# Shaping a nanobody against a PNKP phosphatase domain

Our target was the polynucleotide kinase PNKP phosphatase domain-containing protein from Alphaproteobacteria.

Target sequence: MTNPAKPCVVFDVDGTLAEFDAGRLGHFVHGVEKQWDAFHDAMADAPLIAPVAKLMRRLKDSGETIVICSGRPRGWAEYTIAWLRKHDLPFDGIYLRAEDQDEASDPDVKRRALAEMKADGLIPWLVIDDRSSVVEAWRAEGLVCLQCAPGDF

Starting nanobody, numbered sequentially rather than by an antibody scheme: QVKLEESGGGSVQTGGSLRLTCAASGRTSLTQTVGWFRQAPGKEREFVSGINLFDGTAGYADSVKGRFTISRDNAKNTVDLQMNSLKPEDTAIYYCAASYSQIILKREASYDYWGQGTQVTVSS

Backbone model:
Amino acid sequence: MTNPAKPCVVFDVDGTLAEFDAGRLGHFVHGVEKQWDAFHDAMADAPLIAPVAKLMRRLKDSGETIVICSGRPRGWAEYTIAWLRKHDLPFDGIYLRAEDQDEASDPDVKRRALAEMKADGLIPWLVIDDRSSVVEAWRAEGLVCLQCAPGDF
Amino acid sequence: QVKLEESGGGSVQTGGSLRLTCAASGRTSLTQTVGWFRQAPGKEREFVSGINLFDGTAGYADSVKGRFTISRDNAKNTVDLQMNSLKPEDTAIYYCAASYSQIILKREASYDYWGQGTQVTVSS
């Protein structure tokens, strides 16, 4: 009996779907309790990058499996998920920065997430990401990565 | 956050049946899949069954196919595991777990919320 291999398309969040910097968000919640409220409000109000969202919806409508892969902290996954749902962004799987990776670089977070995807039977064939260091990490793993330009839609 | 609570465990003889229930409370609207795992003494947790809460798609480990049936009741926020034709090797602590993913994932690391577990004992 098989665990079906699922080809998928991977989308980053910050700088790709959302006009937002997850690295700065992480710093809000390592400190004072008040920063937790600011973190939540910023997540709720992050602007959508509409052209990338349109691509994602088209791919999902065509039958593709959509996977979210983000440097956002897994300990606050519910806020990222609420934002995705608020904007009607369909996804089948989600991989976030693990609690033991608070200090890891974004490329390292994405490499571990890729290993986890493969262990779950997901096989990425296309990645959408914006940050050059992460794009290079995806490509070093043998994946086609489409780099969205900073601030563009 | 999501809180999960298992019930329905107990002792039965080989060939018997049990029905486990996983009751979810808290911020349940965001979770998409529920899985059942089990852990026998000295062994790692292993996947048993899972269900997509949106469309009802179910998955089973090979060792339980045809004997176990997973079902959901979204009105009650519960997931049930009907266990028939039980064998001594089914003896374990059974845990329910929830994930944000819509895909039924089989690794325990892929689940974010866990219940405390309920004991199932199957005697010869």

Every structure and binding change here was predicted by computer, not observed in an experiment.

## CDR3 and the target's Asp120

We began with R107Y and Y113K in the nanobody's CDR3, and predicted affinity decreased sharply. Arg107 had formed a salt bridge with target Asp120 and rested against Glu116 and Ala119, while Tyr113 only grazed target Glu78. The variant could not be placed reliably, perhaps because an acidic patch had lost its positive partner.

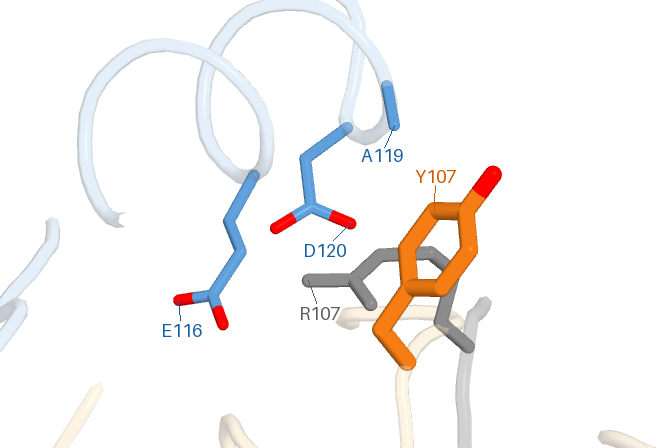
R107Y near target Glu116, Ala119 and Asp120, with the old side chain gray, the new one orange and target residues blue. Only one of the repeated predictions is pictured each time, with dashes for its possible hydrogen bonds; the discussion ignores those that don't recur across predictions.

Next came L105F with S110A, which came out ahead in the prediction. Leu105 had leaned on target Asp120; the larger phenylalanine also reached Gly93 and Tyr95. Position 110 traded a hydrogen bond to target Asp120 for a backbone one to Arg74, and binder Gln102 lost its bond to target Phe91. Broader packing plausibly helped, though either substitution could have mattered. This design became the parent sequence.

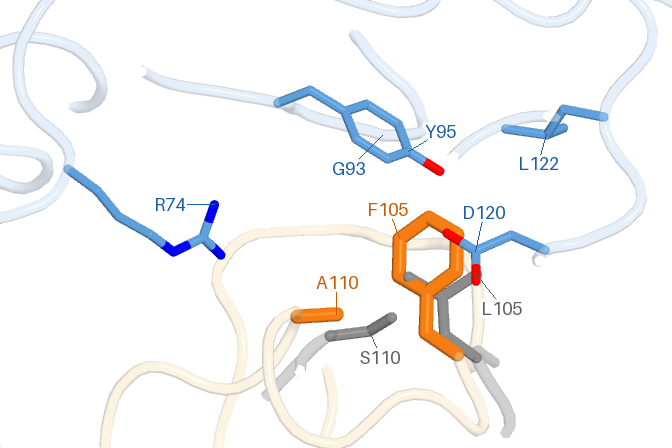
L105F and S110A with target Arg74, Gly93, Tyr95 and Asp120.

## The target's Ile81 helix and Ile94 strand

With L30A and Y100W, the design ranked far lower. In CDR1, Leu30 had packed against target Ile81 and made a backbone hydrogen bond to Arg85, and alanine hardly reached either. Tryptophan met the same target residues as Tyr100, Ala77 and Ile81, so its bulk apparently offered no compensation.

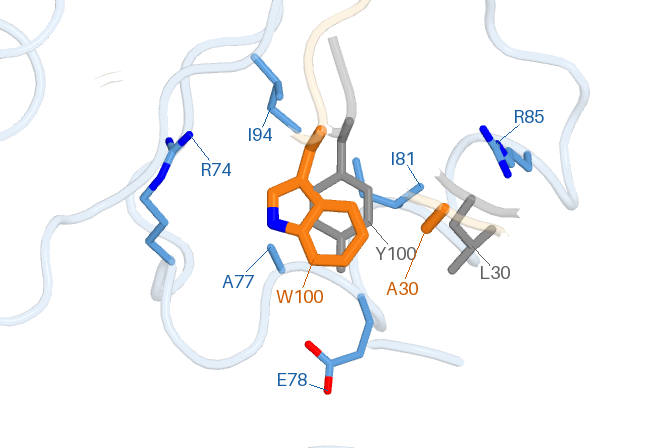
L30A and Y100W beside target Ala77, Ile81 and Arg85.

What about Y100I with A110Y? That was a much poorer predicted binder, with no dependable pose. It removed the ring lying against target Ala77 and Ile81, and added one where the binder's backbone bonded to target Arg74, possibly crowding that spot.

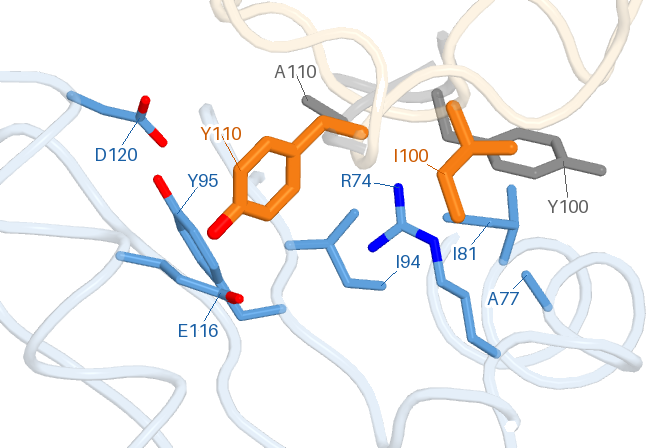
Y100I and A110Y near target Arg74, Ala77 and Ile81.

Y100N, S101V and F105H together fell far behind in the prediction. Ser101 had hydrogen-bonded to the backbone of target Ile94, and valine lacks its hydroxyl. The packing rings at binder positions 100 and 105 also gave way to smaller, more polar groups, and no convincing complex emerged.

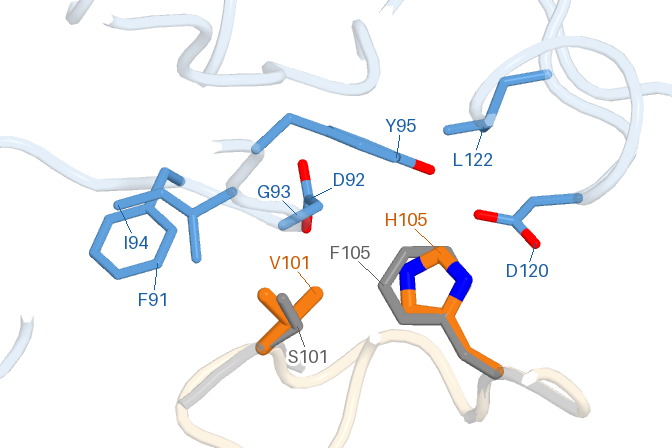
F105H and S101V, laid onto the parent's pose, near target Ile94, Tyr95 and Asp120.

For R27H, S101R and K106R, predicted affinity dropped steeply, and the binding mode was uncertain. Arg27 had made a salt bridge with target Glu78, which a mostly neutral histidine would struggle to keep. Arginine may also have been too long for Ser101's place beside target Ile94. Binder Lys106 had no stable contact to lose.

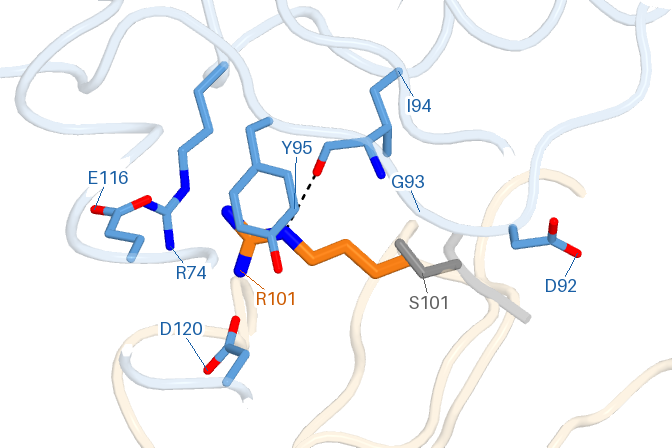
S101R among target Asp92, Gly93, Ile94 and Tyr95.

The design with L30R, Y111K and D112E ranked much lower and lacked a trustworthy pose. It put a charge where leucine had met target Ile81, replaced a tyrosine that skimmed target Arg74, and lengthened the acid paired with that arginine. Any of these could have hurt.

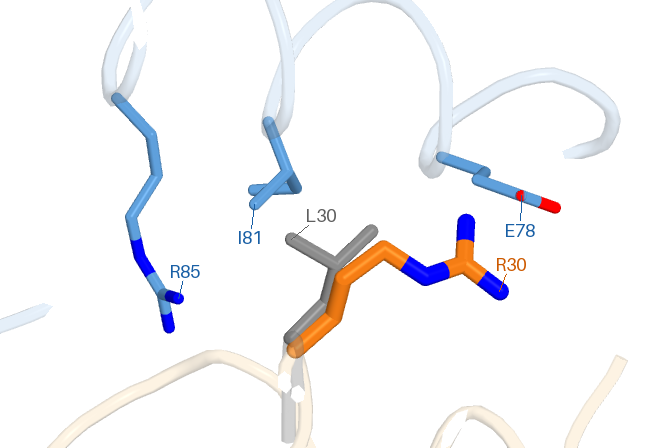
L30R, laid onto the parent's pose, near target Glu78, Ile81 and Arg85.

R27K, S29W and K106W were expected to reduce affinity greatly. Lys27 kept the salt bridge to target Glu78, Trp29 reached target Ala82, and Trp106 lay against target Met1 and Asn3. But binder Leu30 lost its bond to target Arg85, and binder Gln102 lost both packing and backbone pairing with target Asp92. New contacts at the edges seemed a poor exchange for those.

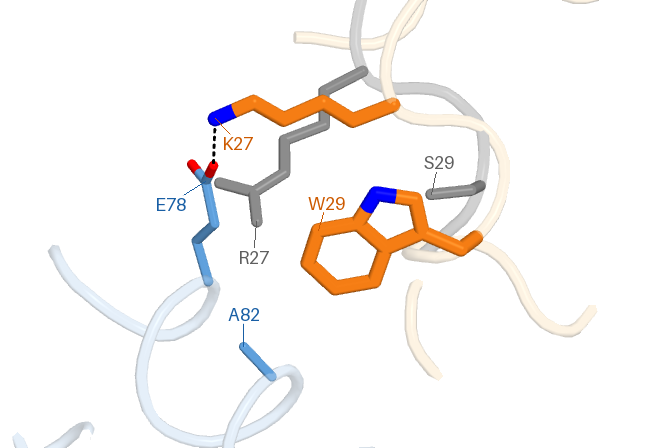
S29W and R27K with target Glu78 and Ala82.

Then S101Y with R107H came out far behind, and the model could not settle on a complex. In the parent sequence, Arg107 formed salt bridges with both Glu116 and Asp120 of the target. Histidine probably lacked the reach and charge for that, and tyrosine may not have fitted beside target Ile94.

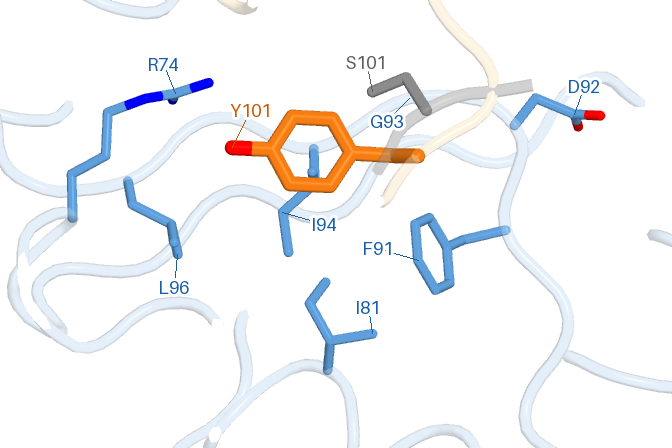
S101Y, laid onto the parent's pose, near target Phe91, Asp92 and Ile94.

Y100D and Y111H gave a far poorer predicted binder, without a reliable placement. Tyr111 had only brushed target Arg74, so the likelier problem was a charged aspartate facing the target's nonpolar Ala77 and Ile81, though this pair could not establish that.

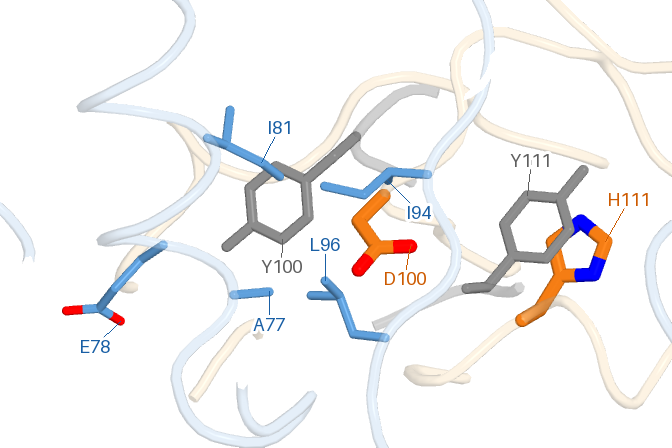
Y100D and Y111H near target Ala77, Glu78 and Ile81.

Would Y100K, Q102Y and D112E fare differently? Predicted affinity again decreased heavily. The original residues had packed against target Ala77 and Ile81, paired with the backbone of Asp92, and formed a salt bridge with Arg74, respectively. With no credible new pose, we could not tell which interaction gave way.

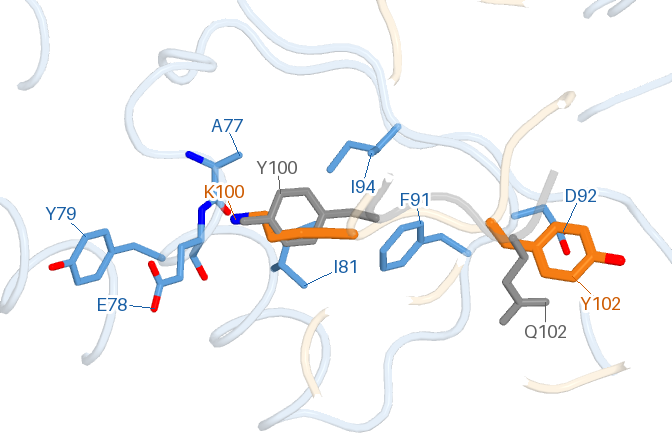
Q102Y and Y100K, laid onto the parent's pose, near target Ala77, Ile81 and Asp92.

S101V with K106G ranked far lower too, its position on the target unresolved. Since Lys106 had no lasting contact, suspicion fell on losing the serine's hydrogen bond to target Ile94, although glycine might also have loosened the loop.

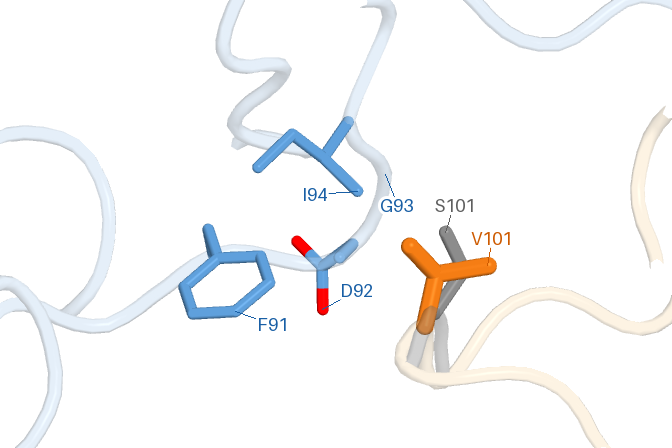
S101V beside target Phe91, Asp92, Gly93 and Ile94.

## Around the target's Arg74

I104L, A109G and D112F followed, and predicted affinity increased. Asp112 had formed a salt bridge with target Arg74. Phenylalanine instead packed against that arginine and against Ala77, Ile94 and Leu96, a largely nonpolar surface well suited to a ring. Where Ala109 had scarcely met target Arg74, Gly109 made a backbone hydrogen bond to it, as did binder Tyr111.

Position 104 made no consistent contact before or after, and binder Tyr100, Gln102 and Ile103 each shed some packing. The new arrangement around target Arg74 probably outweighed those losses, and all three substitutions entered the parent sequence.

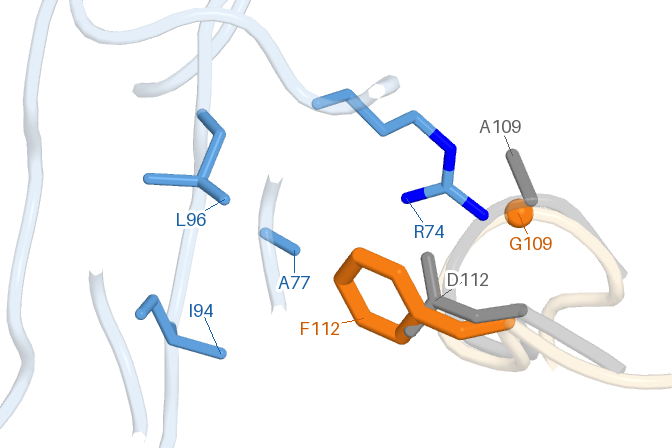
D112F and A109G with target Arg74, Ala77, Ile94 and Leu96.

## The target's strands and flanking helices

On that parent sequence, I103V and F105Q came out far behind in the prediction. Val103 preserved the packing and backbone pairing with target Asp92. Phe105 had by now been lying against target Gly93, Asp120 and Leu122; glutamine hydrogen-bonded to Tyr95 and Asp120 but left Gly93 and Leu122. Polar bonds apparently could not replace the ring's packing.

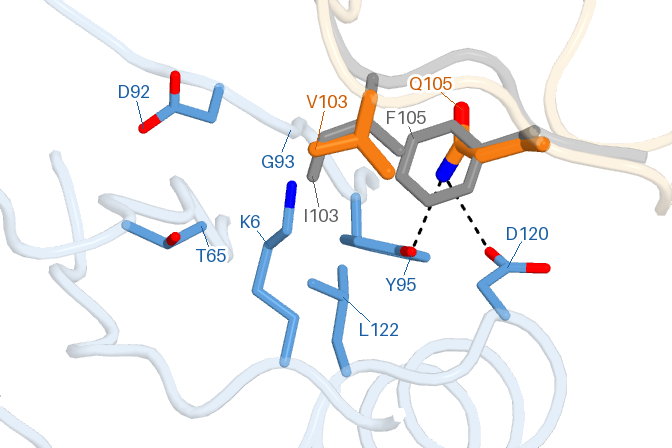
F105Q and I103V near target Asp92, Tyr95, Asp120 and Leu122.

S29G, L30R and F105Y were expected to reduce affinity substantially. Gly29 lost the backbone bond to target Arg85, and Arg30 touched target Ile81 and Ala82 where leucine had spanned Glu78, Ile81 and Arg85. Tyr105 bonded to target Tyr95 but, like glutamine, gave up Gly93 and Leu122. Both loops may have contributed.

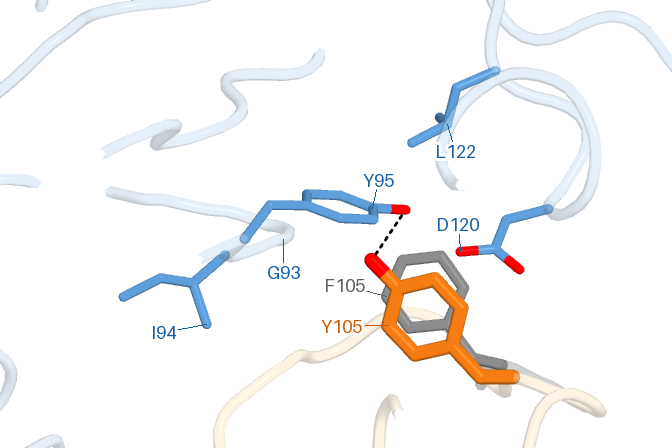
F105Y among target Gly93, Tyr95, Asp120 and Leu122.

The design carrying L30G, Y100R and G109R ranked far lower and had no well-defined pose. It removed both hydrophobic side chains covering target Ile81 and brought a positive charge close to target Arg74, where repulsion was plausible.

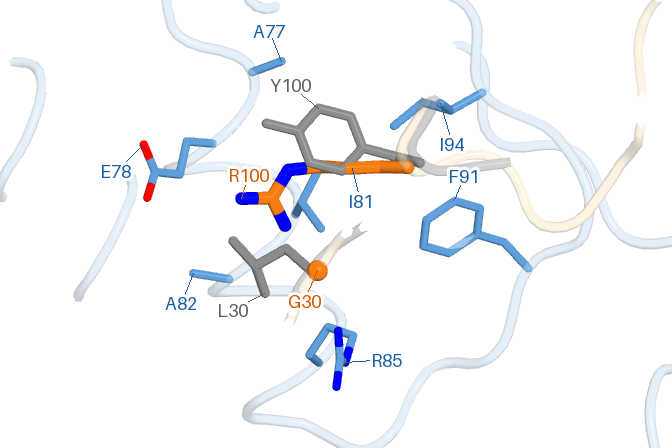
Y100R and L30G, laid onto the parent's pose, near target Glu78, Ile81 and Arg85.

R27Q, K106P and F112L made a much poorer predicted binder. Gln27 lost the salt bridge to target Glu78, and Pro106 only grazed target Met1, where lysine had packed. Leu112 kept target Arg74 but missed Ala77, Ile94 and Leu96, suggesting that hydrophobicity alone was not enough there. Extra packing by binder Tyr100 did not make up the difference.

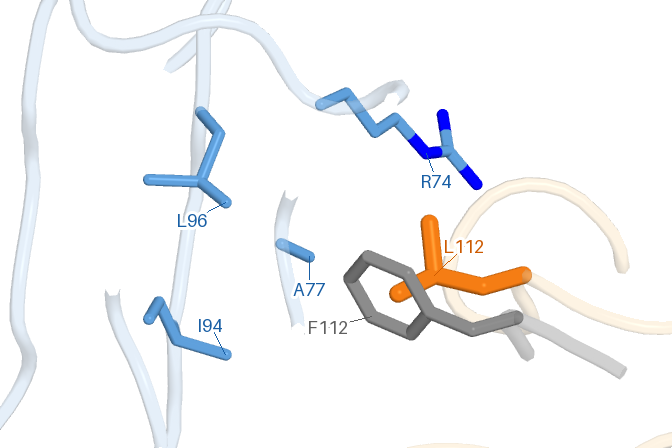
F112L with target Arg74, Ala77, Ile94 and Leu96.

With I103L and F112D, predicted affinity decreased. Leu103 held on to target Asp92 and added Lys6. Asp112 restored the salt bridge to target Arg74, but the ring's packing disappeared, along with binder Tyr111's bond to that arginine. This fitted a preference for phenylalanine at 112, without isolating it.

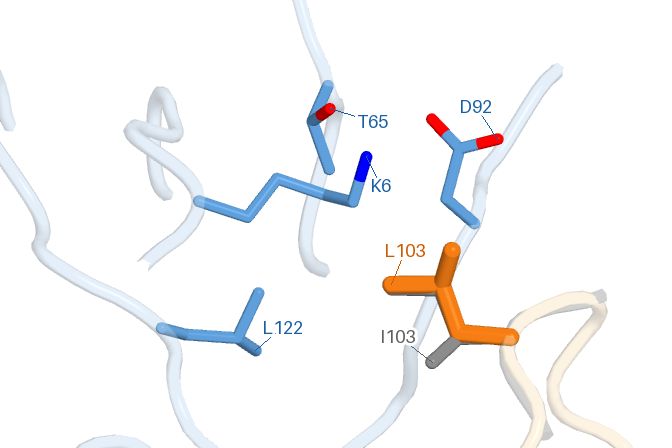
I103L near target Lys6, Thr65, Asp92 and Leu122.

## The whole interface

The best design carried L105F, S110A, I104L, A109G and D112F. It ranked far higher than the starting nanobody, with a confidently predicted interface.

Final sequence: QVKLEESGGGSVQTGGSLRLTCAASGRTSLTQTVGWFRQAPGKEREFVSGINLFDGTAGYADSVKGRFTISRDNAKNTVDLQMNSLKPEDTAIYYCAASYSQILFKREGAYFYWGQGTQVTVSS

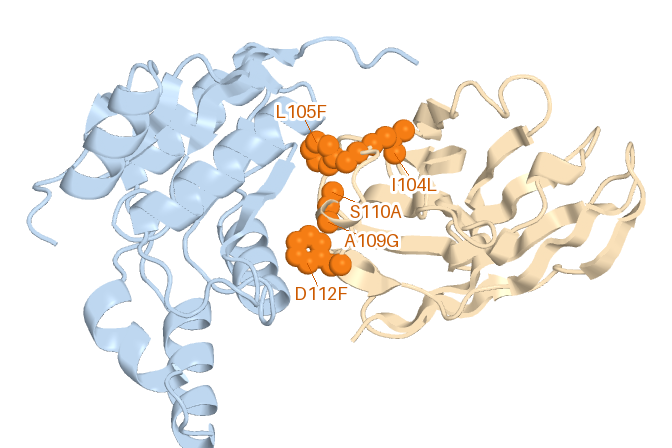
The final complex, with the target pale blue, the binder pale orange and side chains that differ from the start as orange spheres.

So what did this target want? In CDR3, the predictions favored phenylalanine at 105, against target Gly93, Asp120 and Leu122, and at 112, against target Arg74, Ala77, Ile94 and Leu96. They favored keeping Leu30 and Tyr100 over target Ile81, with Arg27 facing target Glu78 and Arg107 facing target Glu116 and Asp120.

The preferred interface also used backbone hydrogen bonds. A small serine at 101 reached the backbone of target Ile94, binder residues 102 and 103 paired with target Asp92, and Ser29 bonded to target Arg85. Gly109 and Tyr111, flanking a small alanine, held target Arg74.

Because substitutions always came in groups, these preferences remained inferences. Still, the predictions argued against bulk at binder positions 101, 109 and 110, charges facing target Ile81, removal of the positive charges at 27 and 107, and trading phenylalanine packing for polar contacts.